Designing a minibinder against ribosomal protein uL11

The binder covers a surface of eukaryotic large ribosomal subunit protein uL11 where strands meet helices. The strands present a tyrosine among positively charged side chains, while the helices and nearby loops mix hydrophobic, polar and charged groups.

Target sequence: MPPKFDPSQVVDVYVRVTGGEVGAASSLAPKIGPLGLSPKKIGEDIAKETANDWKGLRVTVKLTVQNRQAKVSVVPSAAALVIKALKEPERDRKKTKNIKHSGHISLDDVIEIAKIMKHRSMAKELAGTVKEILRTCVSVGCTVDGKDPKDLQQEIADGDVEIPLD

Starting binder, 63 residues: SERERRVWEILDEMKELAQNGDEKLFWEKYEELKRVSGGNEFYIDYAFQLYDDHMEEYRRRNQ

Co-folded model of the target and the binder:
């Protein structure tokens, strides 16, 4: 009886992890066990790949699976880049997971993040990508140039704030 | 674009599902997100952020 899937086909699997941490094998097993992968080995590979630049940040990892092997790559994360750019006091993650970030980021920083992310954005122009990064700032809970990110999104849409074309 | 508009509609629905603790429907909608976005990682990452931000809050309130 042939298997449910063709191992020679490339399959991308996305997982959400905390950078540098070896996740529980039980959380990976349902997603990758049927593909013939070792949850323990893949968990160690993920921790290694996320340890240097993403330690302690929630990030998305892509597993590119072919022939029962997986290549681990970190998806560039708008939220993680925003959080790295924030100017805020060290917070205690162990006490509360849902505290919004009280820090701030500059519009120039948002534009730089948008440039990094532009090739992945469906927006036609950089200004569109900037508005998408501002939606990320809303979710993170930070201010941008001392303003609510929603207000800045509207100002860009109205033409009151100009974003470079590139 | 129409595709970009549809992607953000899906993401807004996913936010509401996460806020209400509808985990099964959230992951079903995630599969639609992948299809409509063509597997675009920008939006896939955003969807995982929605889960982290809202579904975990729901669980904490209901424990």
């Amino acid at each position: 009886m042939p298997p449910k899937f063709d191992p020679s086909q490339v399959v991308d699997v996305y997982v959400r992890v905390t950078g540098g941490e070896v996740g529980a094998a039980s959380s990976l097993a349902p997603k990758i066990g049927p593909l013939g992968l070792s949850p323990k080995k893949i968990g160690e590979d993920i921790a290694k790949e996320t340890a240097n630049d993403w330690k302690g940040l929630r990030v998305t990892v892509k597993l590119t699976v072919q022939n029962r092997q997986a290549k681990v790559s970190v998806v560039p994360s708008a939220a993680a880049l925003v959080i790295k750019a924030l100017k805020e006091p060290e917070r205690d993650r162990k006490k509360t997971k849902n505290i919004k970030h009280s820090g701030h980021i500059s519009l120039d920083d948002v534009i730089e993040i948008a440039k990094i992310m532009k090739h992945r954005s469906m927006a036609k122009e950089l200004a569109g990508t900037v508005k998408e990064i501002l939606r990320t700032c809303v979710s993170v809970g930070c201010t941008v140039d001392g303003k609510d990110p929603k207000d800045l999104q509207q100002e860009i849409a109205d033409g009151d704030v100009e974003i470079p074309l590139d | 674009s129409e595709r970009e508009r549809r992607v953000w509609e899906i993401l807004d629905e996913m936010k509401e599902l996460a806020q209400n603790g509808d985990e099964k429907l959230f992951w079903e909608k995630y599969e639609e997100l992948k299809r409509v976005s063509g597997g675009n990682e920008f939006y896939i990452d955003y969807a995982f952020q929605l889960y982290d931000d809202h579904m975990e809050e729901y669980r904490r309130r209901n424990q």

The binder's first helix lies against target M122, E132 and R135, and its third helix reaches across to target Y14, R16 and T60. All structures and binding changes here come from computer prediction, and none has been measured. Each variant makes one swap in the current lead, initially the starting binder, and replaces it only if predicted to bind better.

1. Binder D52, in the third helix, forms salt bridges with target R16 and R58. Would you estimate that D52R improves, impairs or maintains binding? Prediction: Likely impairs. The arginine rests against R58, but the bridges are gone and its positive charge sits near R16. Repulsion from this basic patch is the probable cause.

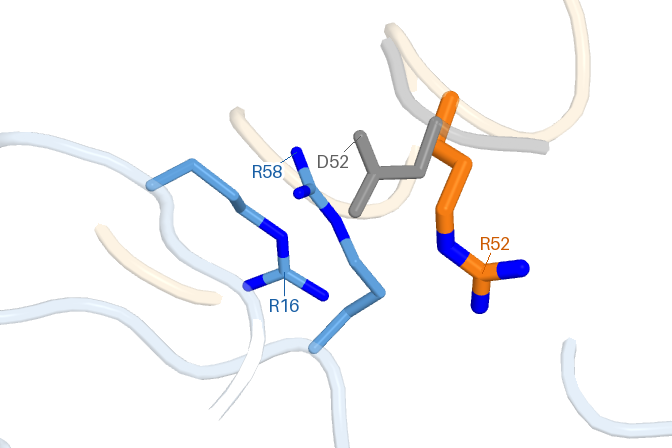
D52R beside target R16 and R58, with the old side chain in gray, the new one in orange and target residues in blue. The close-ups each come from a single predicted structure, whose polar contacts are dashed; a bond that most other predictions lack is treated as absent in the text.

2. Binder F42, early in the third helix, nestles among target M117, R120, E132 and I133. Does F42V reduce binding? Prediction: No, binding holds. The smaller valine reaches only M117 and R120, which appears to be enough in this version of the binder.

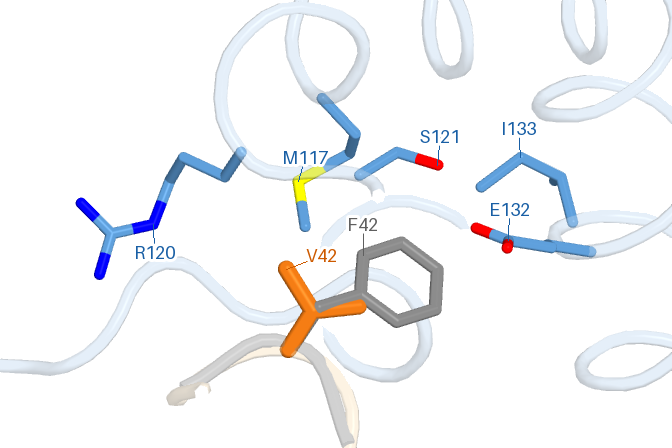
F42V with target M117, R120, E132 and I133.

3. Were the binder to carry F42L in that same pocket, how would it fare? Prediction: Likely on par with the current lead. Leucine keeps target M117 and R120, adds S121, and gives up E132 and I133. Another hydrophobic side chain can apparently stand in for the ring here, though without benefit.

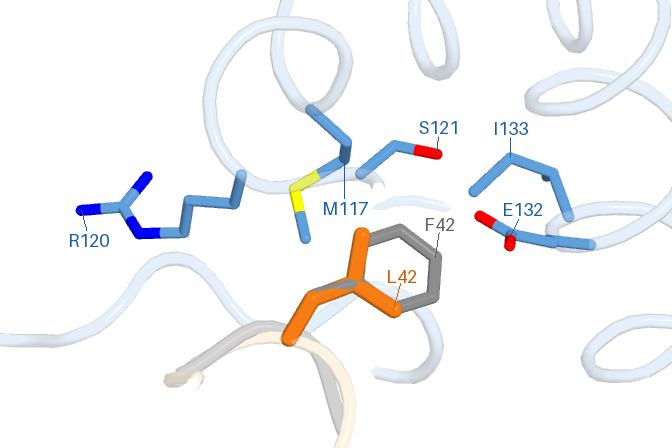
F42L with target M117, R120, S121, E132 and I133.

4. Binder F48, midway along the third helix, lies across target Y14, R16 and T60. Should F48L improve, impair or maintain binding? Prediction: Likely maintains. Leucine retains only R16, which binder D52 now also leans against. A smaller nonpolar cover for the strands seems adequate.

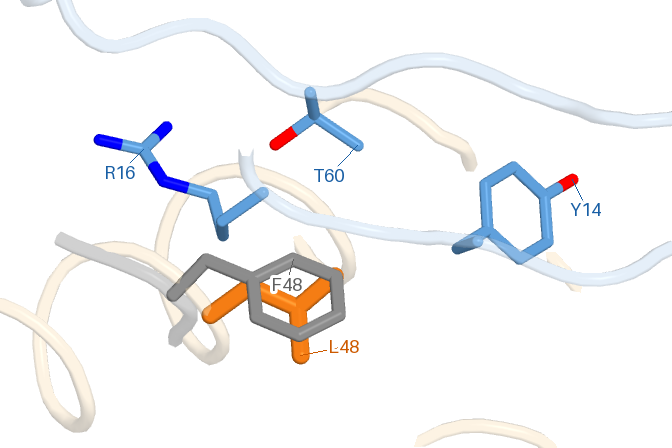
F48L with target Y14, R16 and T60.

5. Binder E4, in the first helix, touches target M122 and sits near target E132, which is also negative. Does E4R reduce binding? Prediction: No, it increases it. Arginine keeps M122, reaches target A123, hydrogen-bonds to the backbone of target G128 and forms a salt bridge with E132. Turning repulsion into attraction probably helps, as may the longer reach. E4R joins the current lead.

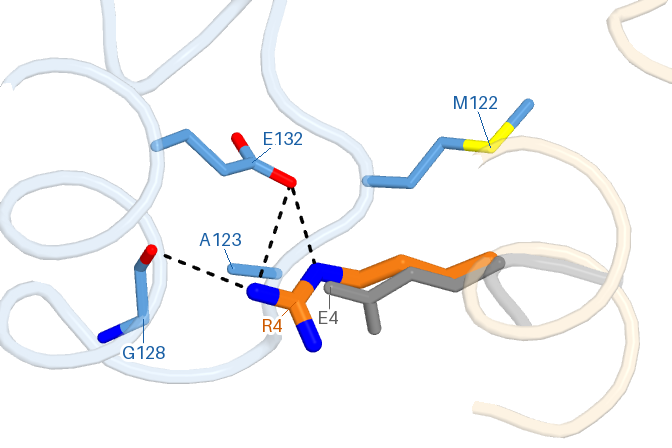
E4R with target M122, A123, G128 and E132.

6. Binder W8, in the first helix, rests against target E132 and R135 and hydrogen-bonds to E132. How would a binder carrying W8E fare? Prediction: Likely worse than the current lead. Glutamate finds no lasting contact. Binder R4 also lets go of target A123 and G128, and binder D12 loses its salt bridge to R135, suggesting that the broad tryptophan ring helps seat the whole helix.

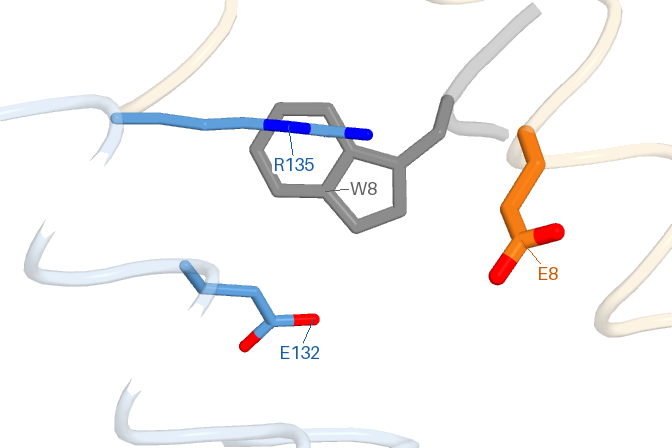
W8E with target E132 and R135.

7. Binder S1, at the tip of the chain, has no persistent contact with the target. Do you expect S1V to improve, impair or maintain binding? Prediction: Likely impairs. Valine makes no persistent contact either, so the contacts do not explain this result.

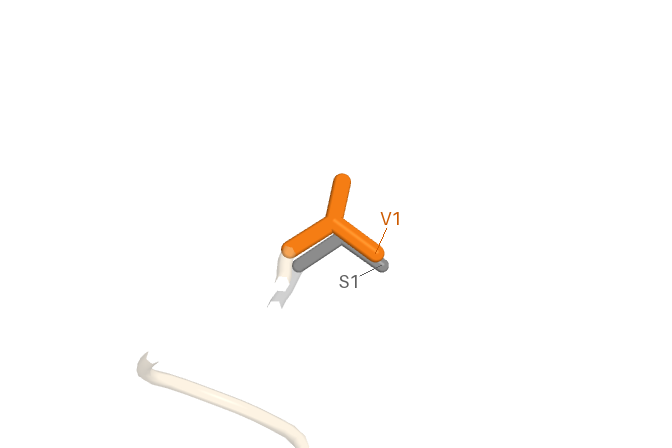
S1V, with no target residue close enough to be drawn.

8. Binder D53, in the third helix, hydrogen-bonds to target S139. Does D53E weaken binding? Prediction: No, binding holds. The longer glutamate only grazes S139, and binder Q49 loses a hydrogen bond to target R16. Neither bond appears essential.

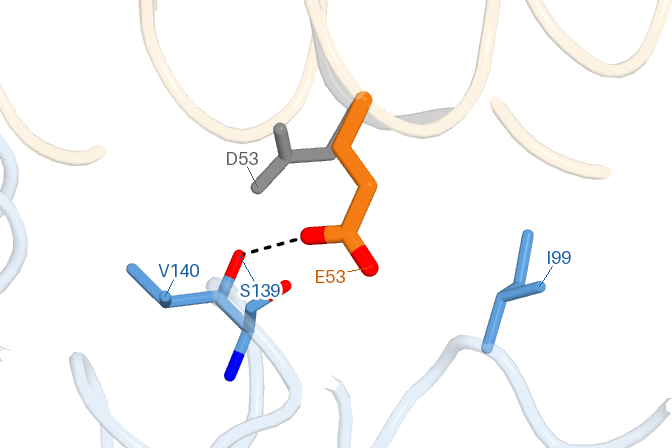
D53E with target I99, S139 and V140.

9. Were F48E to replace the binder's ring over target Y14, R16 and T60, how would the variant fare? Prediction: Likely worse than the current lead. Glutamate touches only R16, and binder E41 loses its close fit against Y14 and its contacts with target K62. Leucine also touches only R16 yet is tolerated, so the trouble is probably a charge where a nonpolar group fits better.

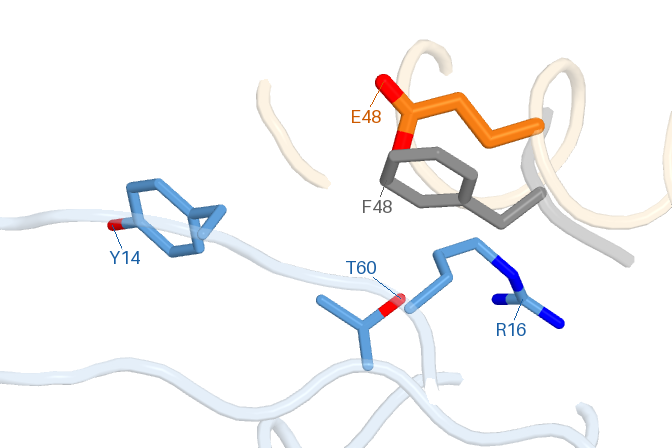
F48E with target Y14, R16 and T60.

10. In the current lead, Q49 of the third helix hydrogen-bonds to target R16 and touches target A79. Would Q49A improve, impair or maintain binding? Prediction: Likely maintains. Alanine merely brushes those residues, which suggests that the glutamine's amide contributes little.

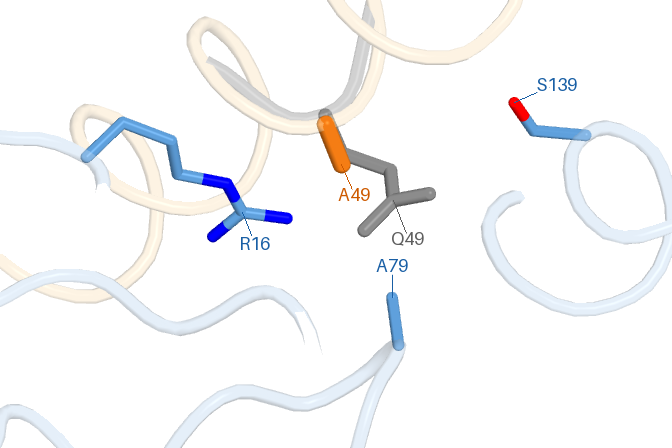
Q49A with target R16, A79 and S139.

11. Does Q49V, which also removes the amide bonded to target R16, reduce binding? Prediction: No, binding holds. Valine sits against target A79. Among other shifts, binder E41 gains a salt bridge with target R120, while binder D45 fits less closely against target T60. Position 49 seems permissive, and the current lead keeps its glutamine.

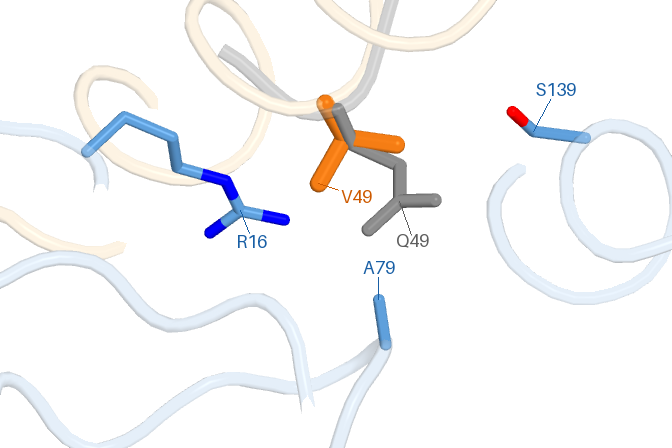
Q49V with target R16, A79 and S139.

12. D52Y removes the binder charge that pairs with target R16 and R58. Would you estimate that it improves, impairs or maintains binding? Prediction: Likely maintains. Tyrosine lies against R16, while binder F48 and Q49 lose touch with that residue. Since a neutral ring can replace the salt bridges, the predicted cost of D52R probably owes more to its added positive charge.

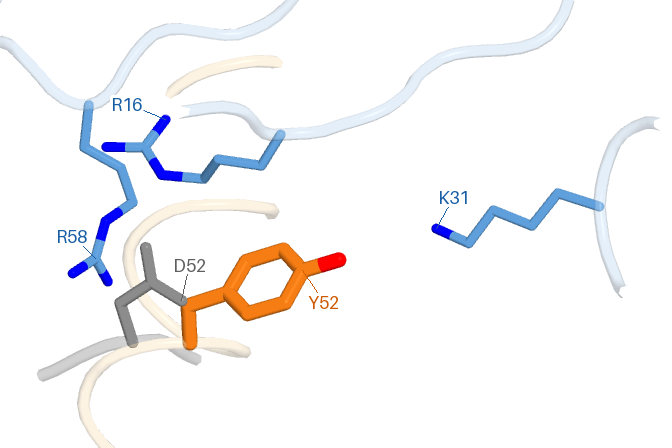
D52Y with target R16, K31 and R58.

13. Binder E41 opens the third helix, hydrogen-bonding to target Y14, pairing with target K62 and touching target V75. Does E41R reduce binding? Prediction: No, binding holds. Arginine keeps only a contact with Y14, and binder D45 loses its bonds to target R16 and S77. New contacts elsewhere, including binder F42 against target A78, may compensate.

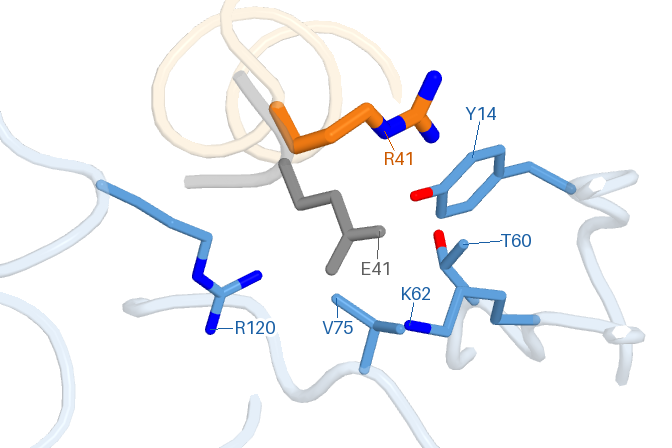
E41R with target Y14, K62, V75 and R120.

14. Binder H54, late in the third helix, has no regular partner on the target. With H54Y, how would the binder fare? Prediction: Likely better than the current lead. Tyrosine reaches target S139, and binder D53 settles against that serine too. The larger ring plausibly extends the edge of the interface. H54Y is carried forward alongside E4R.

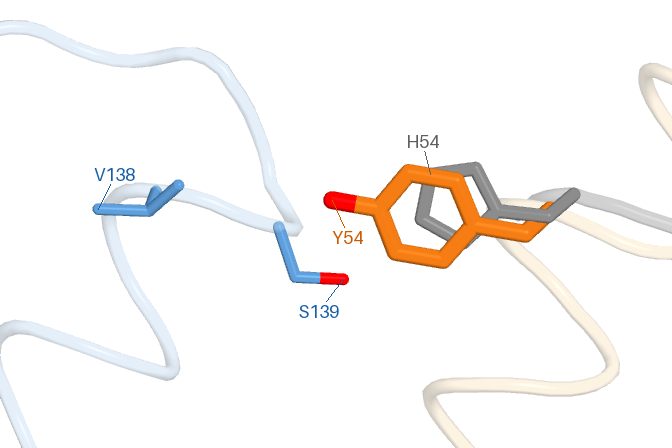
H54Y with target V138 and S139.

15. Binder F42 still sits among target M117, R120, E132 and I133. With E4R and H54Y present, should F42V improve, impair or maintain binding? Prediction: Likely impairs. Valine again reaches only M117 and R120, while binder Y43 gains a hydrogen bond to target S121. The same swap is neutral in the starting binder, so filling this pocket may matter more now, though the contacts do not show why.

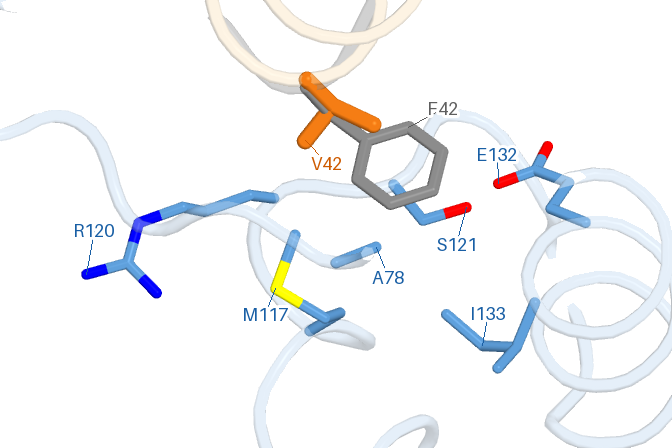
F42V with target A78, M117, R120, S121, E132 and I133.

16. Binder D45, in the third helix, forms a salt bridge with target R16 and hydrogen-bonds to target T60, S77 and the A78 backbone. Does D45H reduce binding? Prediction: Yes, it reduces it greatly. Histidine touches target T60, V75 and S77 without those bonds, and binder E41 and I44 no longer fit snugly against target Y14. E41R breaks part of this network at no predicted cost, so the likely problem is losing all of it while wedging in a bulkier ring.

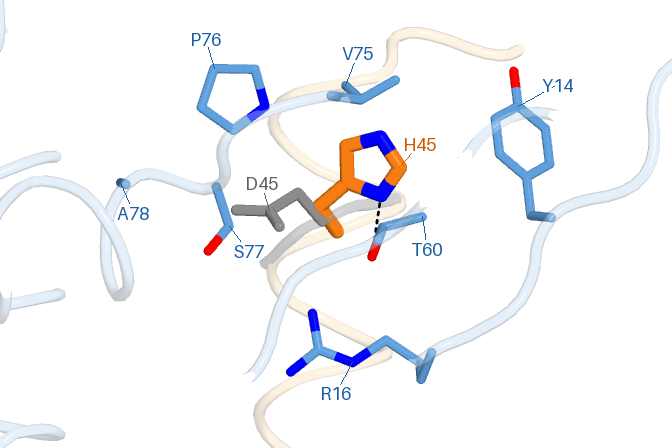
D45H with target Y14, R16, T60, V75, S77 and A78.

17. Binder D53 now both leans on and hydrogen-bonds to target S139. Were the binder to carry D53V, how would it fare? Prediction: Likely better than the current lead. Valine leaves S139 for target K100, in a loop. It may suit the lysine's hydrocarbon stem while removing a charge that is costly to shield from water, one that D53E retains. D53V is kept.

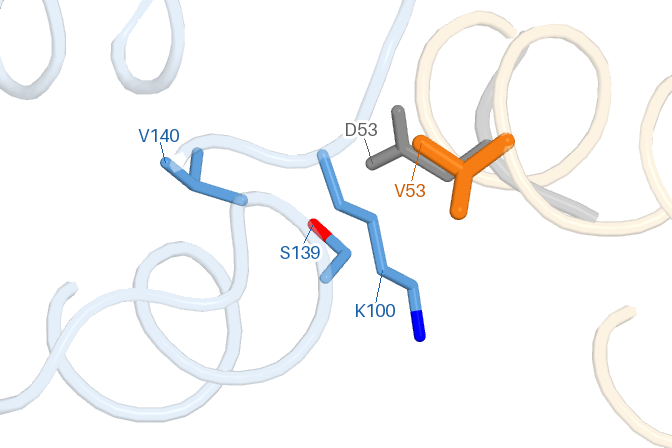
D53V with target K100, S139 and V140.

The best design overall combines E4R, H54Y and D53V. It is predicted to bind far better than the starting binder, and its interface is modelled with confidence.

Final sequence: SERRRRVWEILDEMKELAQNGDEKLFWEKYEELKRVSGGNEFYIDYAFQLYDVYMEEYRRRNQ

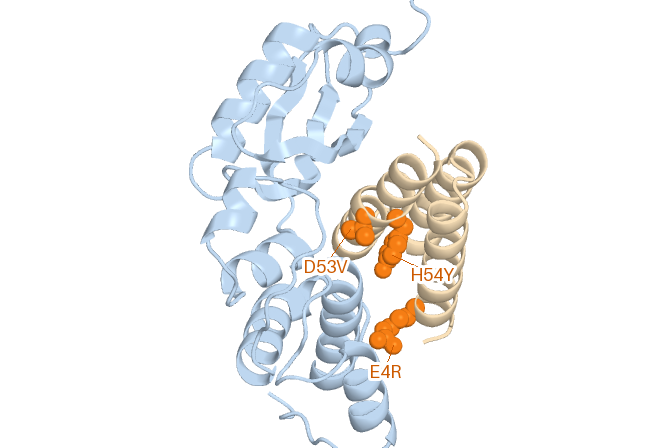
The final complex, with the target in pale blue, the binder in pale orange and the side chains from E4R, H54Y and D53V as orange spheres.

What does this target want from a binder? On the first helix, the predictions favor a long, positive side chain at position 4, facing target E132, and tryptophan at 8 against target E132 and R135. On the third helix, they favor a compact aspartate at 45, bonded to target R16, T60 and S77, flanked by hydrophobic residues: phenylalanine is the safest choice at 42, and phenylalanine or leucine serves at 48. Farther along, valine at 53 and tyrosine at 54 engage target K100 and S139. Binder positions 41 and 49 tolerate the swaps tried.

The predictions argue against histidine at binder position 45 above all, and also against glutamate at 4, 8 or 48, a positive charge at 52 and, for unclear reasons, valine at 1. They also caution that a swap tolerated in one design, such as F42V, can become costly once other positions change.